Researcher: The target is a DUF1330 domain-containing protein, with this sequence: MSKAYWVSCYREISDPKKYASYIQLAIPAIAAGGGVFLARDVAAYAYEDGQQDRTIIIEFPDLESARATHDGEAYAAALEALGDGAVRDIRLVGGVSQA

The starting nanobody, numbered sequentially along its chain, is: QVQLVESGGGLVQAGDSLRLSCAASGRADYIMVVAWFRQAPGKEREFVAAIRWNRGRTYYADSVRGRFTISKDNAKNTVNLRMNSLKSEDTAIYYCAATYSDDYYVVLSADLLAYWGQGTQVTVSS

The two are predicted to dock like this:
């Protein structure tokens, strides 16, 4: 099984209070699903259509665990707290296979 | 849940130094930022200083820059605020606060911090 990656590129944070509430719920939910943060900062550089905004990379043991985390009840509560407070481009992708 | 406990407050004279400590326990391993706020009687709670847990980057309100130093002790899981050259206007209840967010904008507003200690009184007499 290959590792998988949750990549989140923020486009806008329009409601900092909703965003803060989301974070308090999302971090434990992601950790419980086996997620480990590899990158979590404002992008140092942006190219082409990239934006110099928050960029998140989370590693999971496999794609199934990443998807189960995103679709699970704990993360659903985080999404409810977020509401319309941010716009993100979120992608779950399998890593390349390793020998 | 995170539990935060402040210590080190007291009565001092203007010009003195004082060191506050904030001890974190519980699910403290998710904390990304610890901040100090203060509240004088009849005033709103105001930002004093903050530190990012992983990278040690520090932030200070203009009113304390150059006089106060925030630092962390990874071995003890504590954050310290060294307050030098204290003035009577530094008299306040000092609160430790924490969040799992590492966004800089969050640390500038008390509304956006999830966990708070009980506070420790600092009184600076002239």

Modeller: Every structure here is computed, so each effect on binding is a prediction rather than a measurement.

Researcher: What happens with Tyr30 to Arg in the nanobody's CDR1 and Tyr115 to Arg in CDR3?

Modeller: The starting template has no reliable pose, so neither tyrosine has known contacts. Predicted binding is reduced, and the pose stays too uncertain to explain why.

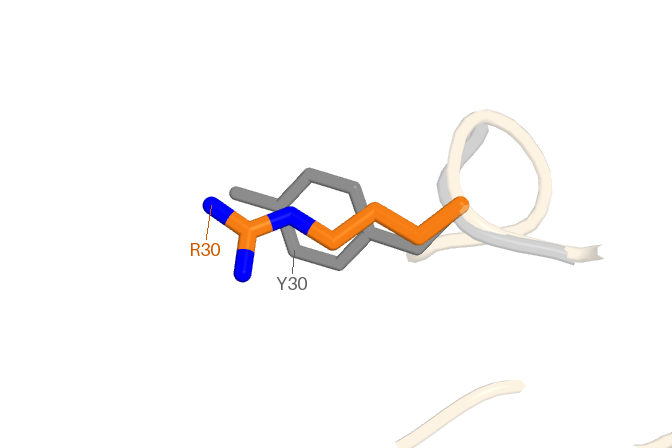
Tyr30 to Arg, with the old binder overlaid on the new pose; old side chains are gray, new ones orange and target residues blue, though none is close enough to appear here. Each close-up shows one of several predicted models, with close polar atoms joined by dashes; only those that persist from model to model count as bonds in the text.

Researcher: And Tyr100 to Ile with Leu112 to Val, both in CDR3?

Modeller: Their original contacts are likewise unknown. This design is less likely to bind, by the model, and again has no dependable pose.

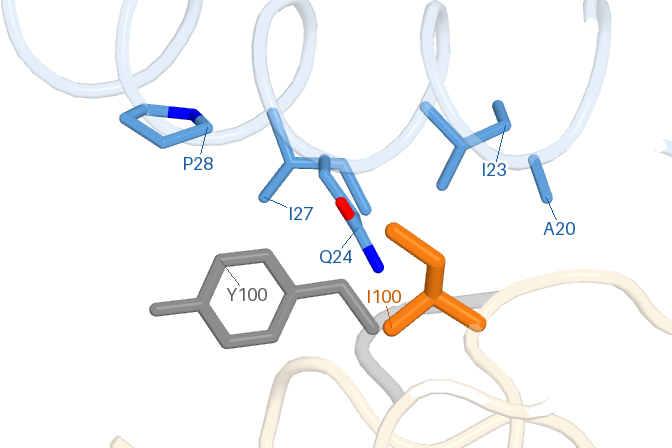
Tyr100 to Ile, with target Ala20, Ile23, Gln24, Ile27 and Pro28.

Researcher: What about Thr99 to Val with Leu112 to Gly, in the same loop?

Modeller: Neither old residue can be placed against the target. The pair is predicted to be damaging, with no settled interface to suggest a cause. The starting sequence remains the template.

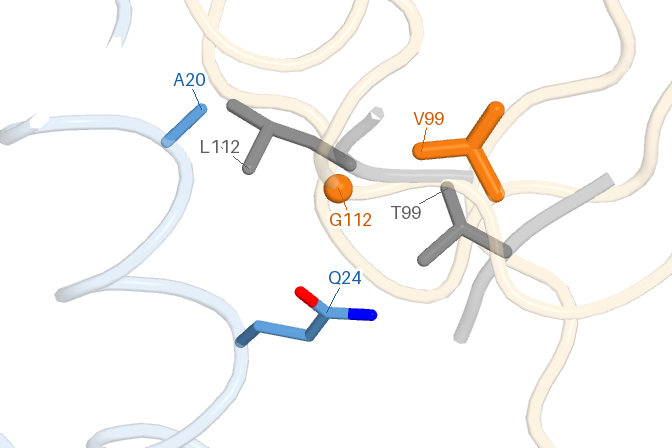
Thr99 to Val and Leu112 to Gly, with the old binder overlaid on the new pose beside target Ala20 and Gln24.

Researcher: How does Val33 to Ala in CDR1 fare with Ala114 to Pro in CDR3?

Modeller: Again, the old contacts are unknown. Predicted binding is greatly improved, and this becomes the template. A credible pose emerges, with Pro114 against the target's helical Gln24 and Ala33 making no consistent contact. Proline may stiffen CDR3, and alanine may let the loops settle differently, but their contributions cannot be separated.

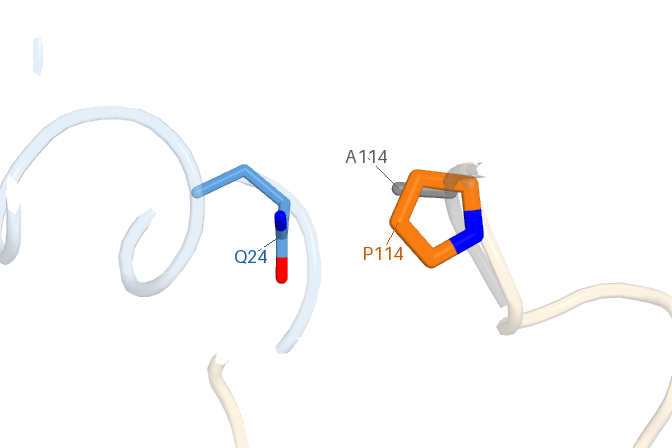
Ala114 to Pro, with target Gln24.

Researcher: What do Tyr30 to His and Tyr100 to Arg do on that template?

Modeller: Tyr30 rests on target Ile27, Pro28 and Ala31. Tyr100 lies against target Gln24, Ile27 and Pro28, with backbone hydrogen bonds to Gln24 and Arg40. The modelled interface deteriorates sharply, leaving no reliable pose. That largely nonpolar helical patch probably suits the tyrosine rings better than a more polar histidine or a charged arginine.

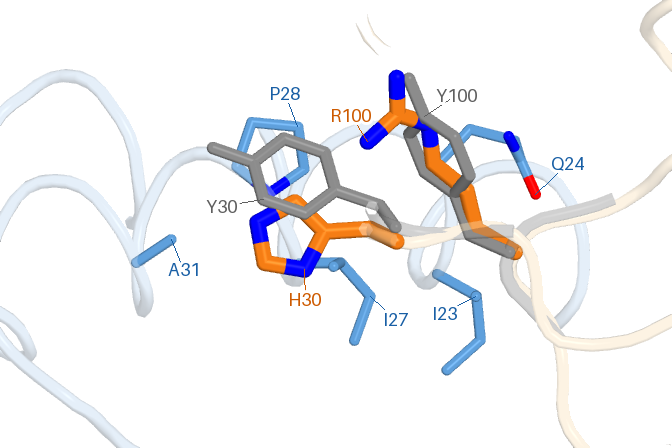
Tyr30 to His and Tyr100 to Arg, overlaid on the template's pose with target Ile23, Gln24, Ile27, Pro28 and Ala31.

Researcher: And Met32 to Val alone, in CDR1?

Modeller: Met32 only grazes target Arg40. The design is predicted to bind more weakly. Valine grazes it too, but the nanobody's Asn54 loses its hydrogen bond to the Arg40 backbone, so methionine may help position CDR2.

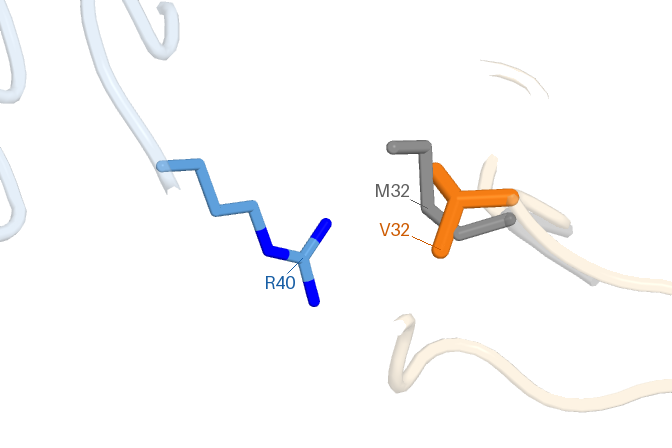
Met32 to Val, with target Arg40.

Researcher: Suppose Tyr30 to Phe comes with Met32 to Asp?

Modeller: These alter the ring on target Ile27, Pro28 and Ala31 and the light touch on Arg40. By the model, binding is far less likely, and the pose becomes uncertain. Phenylalanine keeps the ring, so a charge replacing methionine is the likelier culprit, though this pair cannot prove it.

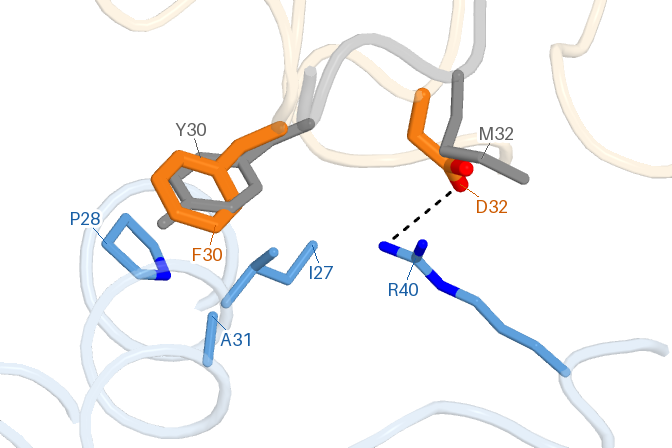
Tyr30 to Phe and Met32 to Asp, with target Ile27, Pro28, Ala31 and Arg40.

Researcher: What about Asn54 to Gly in CDR2 with Tyr100 to His?

Modeller: Asn54 hydrogen-bonds to target Asp41 and the Arg40 backbone, while Tyr100 covers the helix around Ile27. Predicted binding is greatly reduced, and no trustworthy pose remains. Glycine has no side chain for hydrogen bonding and histidine offers less nonpolar surface; either could matter.

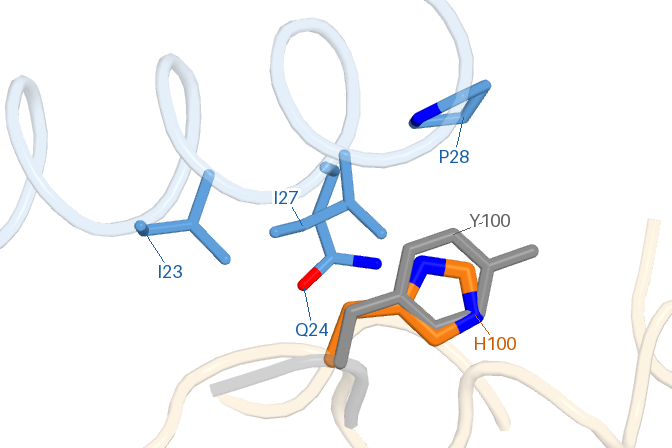
Tyr100 to His, overlaid on the template's pose with target Ile23, Gln24, Ile27 and Pro28.

Researcher: How about Leu112 to Met by itself?

Modeller: Leu112 sits against Pro16, Lys17 and Ala20 on the target helix. The substitution is predicted to be damaging. Methionine keeps the first two contacts but loses Ala20, perhaps because its flexible chain fits less snugly than branched leucine.

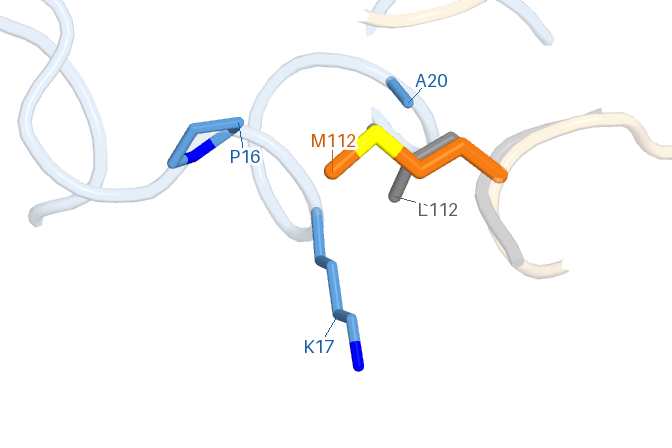
Leu112 to Met, with target Pro16, Lys17 and Ala20.

Researcher: And Arg52 to Pro, in CDR2?

Modeller: Arg52 forms a salt bridge with Asp41 on a target strand. The modelled interface deteriorates. Proline makes no steady contact, the nanobody's Asn54 loses its bond to Asp41, and its Arg27 leaves target Pro28. Besides removing the charge, proline may distort the loop.

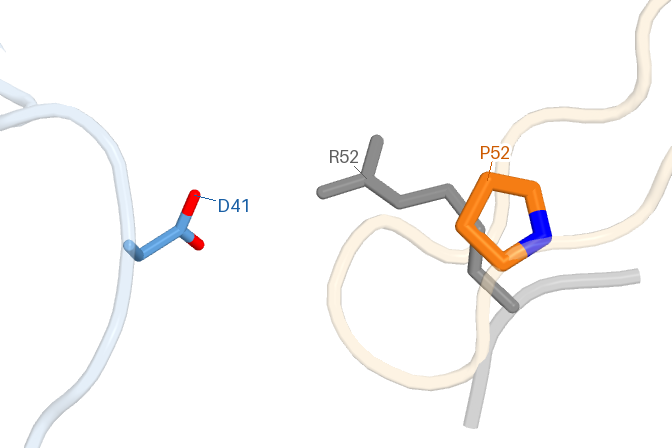
Arg52 to Pro, with target Asp41.

Researcher: What follows from Tyr30 to Phe with Tyr104 to Asp in CDR3?

Modeller: Tyr30 contacts target Ile27, Pro28 and Ala31, whereas Tyr104 has no consistent partner. This design is predicted to bind more tightly and becomes the template. Phe30 keeps all three contacts, so the hydroxyl seems dispensable, which adds to the suspicion on Asp32 earlier. Asp104 has no steady partner either, and the contacts don't explain the gain.

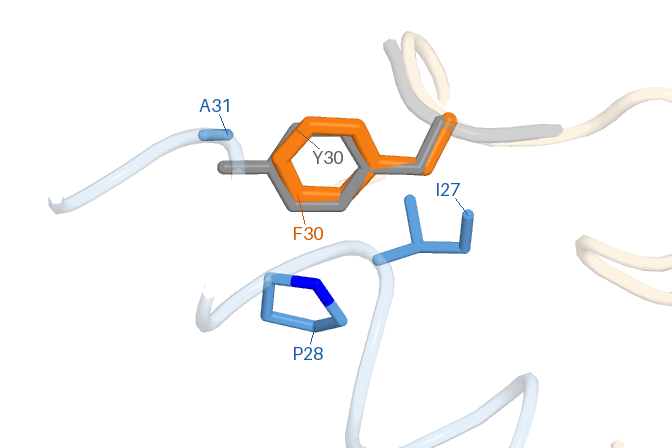
Tyr30 to Phe, with target Ile27, Pro28 and Ala31.

Researcher: What if Tyr100 to Arg is paired with Tyr115 to Phe?

Modeller: Tyr100 still lies on target Gln24, Ile27 and Pro28, and Tyr115 just brushes Gln24. The pair is predicted to be severely damaging, with no reliable pose. Every replacement of Tyr100 so far has fared worse, suggesting its ring matters, although each came with another substitution.

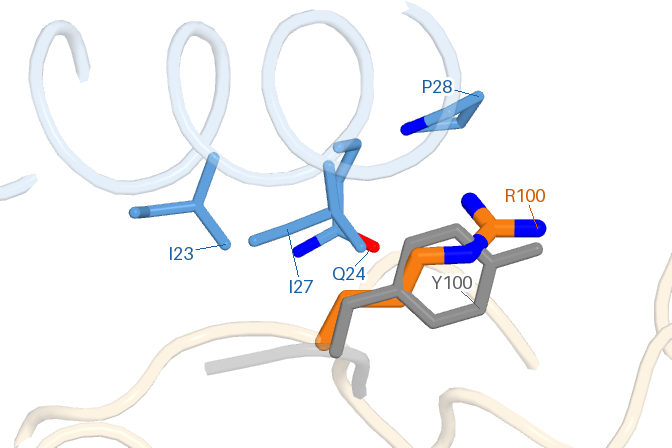
Tyr100 to Arg, overlaid on the template's pose with target Ile23, Gln24, Ile27 and Pro28.

Researcher: And Asn54 to Tyr with Ser101 to Glu in CDR3?

Modeller: Asn54 bonds to target Arg40 and Asp41, and Ser101 nestles against target Ile23. The design is much less likely to bind, by the model. Glu101 keeps Ile23, hydrogen-bonds to target Tyr19 and forms a salt bridge with target Arg54. However, the nanobody's Asp103 stops packing on that arginine, and its Tyr54 finds no steady contact. The new bonds apparently cannot offset those losses.

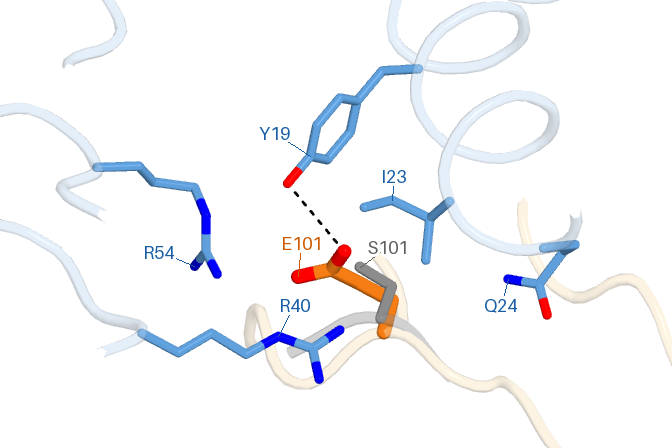
Ser101 to Glu, with target Tyr19, Ile23, Gln24, Arg40 and Arg54.

Researcher: What does Ser101 to Asn do alone?

Modeller: It replaces the small side chain on target Ile23, and predicted binding is reduced. Asparagine only skims target Tyr19, Ala20, Ile23, Gln24 and Arg40, while the nanobody's Tyr105 comes off target Pro16. A larger residue here may push CDR3 out of place.

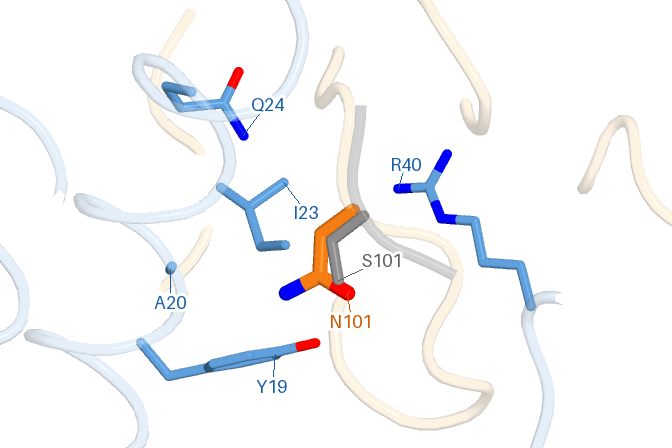
Ser101 to Asn, with target Tyr19, Ala20, Ile23, Gln24 and Arg40.

Researcher: How does Tyr105 to Val fare, further along CDR3?

Modeller: Tyr105 leans on target Ile13, Pro16 and Tyr19. The substitution is predicted to be advantageous, and the template takes it up. Valine keeps Pro16 and Tyr19 but gives up Ile13. Fewer contacts don't explain a gain, though a compact side chain may seat more easily against the helix.

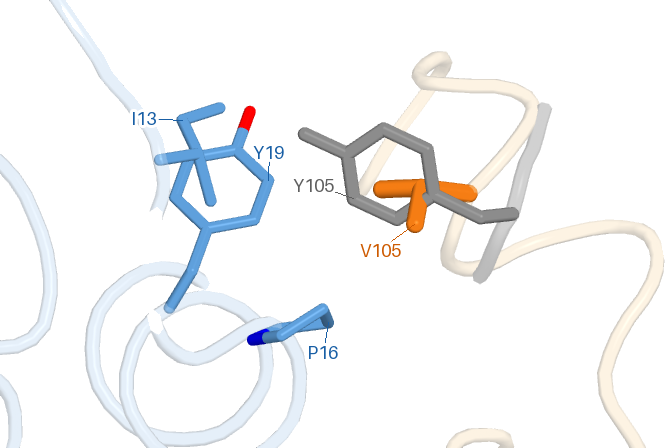
Tyr105 to Val, with target Ile13, Pro16 and Tyr19.

Researcher: And Ser101 to Glu with Leu112 to Lys?

Modeller: Ser101 now lightly touches target Tyr19, Ile23, Gln24 and Arg40, and Leu112 rests on target Pro16 and Lys17. The design is predicted to bind far more weakly, and its pose is uncertain. Glutamate may crowd the loop, and lysine may be repelled by target Lys17.

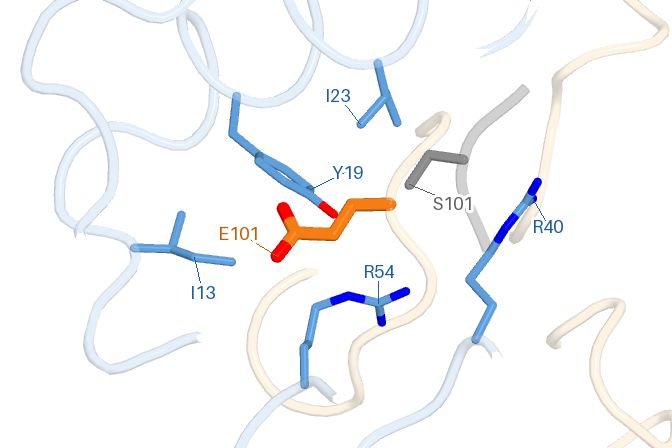
Ser101 to Glu, with target Ile13, Tyr19, Ile23, Arg40 and Arg54.

Researcher: Which design is best overall?

Modeller: The one carrying Tyr30 to Phe, Val33 to Ala, Tyr104 to Asp, Tyr105 to Val and Ala114 to Pro. It has a confidently modelled interface and is predicted to be far more likely to bind than the starting nanobody.

Its sequence is: QVQLVESGGGLVQAGDSLRLSCAASGRADFIMAVAWFRQAPGKEREFVAAIRWNRGRTYYADSVRGRFTISKDNAKNTVNLRMNSLKSEDTAIYYCAATYSDDDVVVLSADLLPYWGQGTQVTVSS

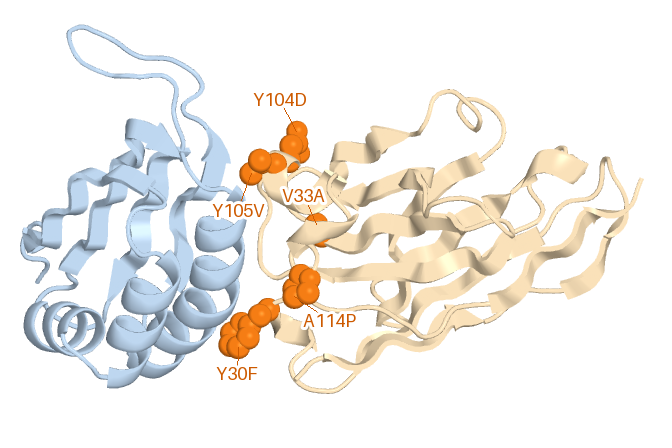
The final complex, with the target pale blue, the nanobody pale orange and the side chains that differ from the start as orange spheres.

Researcher: So what does this target want from a binder?

Modeller: The predictions favor nonpolar cover along its helical face. The nanobody's aromatic Phe30 and Tyr100 lie over target Ile27 and Pro28, while its aliphatic Val105, Val106 and Leu112 cover the stretch from Pro16 to Ala20. Target Gln24 is packed against by Pro114 and hydrogen-bonded by Thr99, Tyr115 and the Tyr100 backbone.

On the target's strands, they favor complementary charges: the nanobody's Arg52 and Arg55 pair with Asp41, and its Asp102 and Asp103 with the target's Arg40 and Arg54. The nanobody's Asn54 adds a hydrogen bond to the Arg40 backbone.

They also favor keeping the nanobody's Met32, Leu112 and small Ser101, and avoiding proline at 52. Charged or more polar replacements at 30, 100 and 112 look unfavorable too, though that evidence comes only from paired substitutions.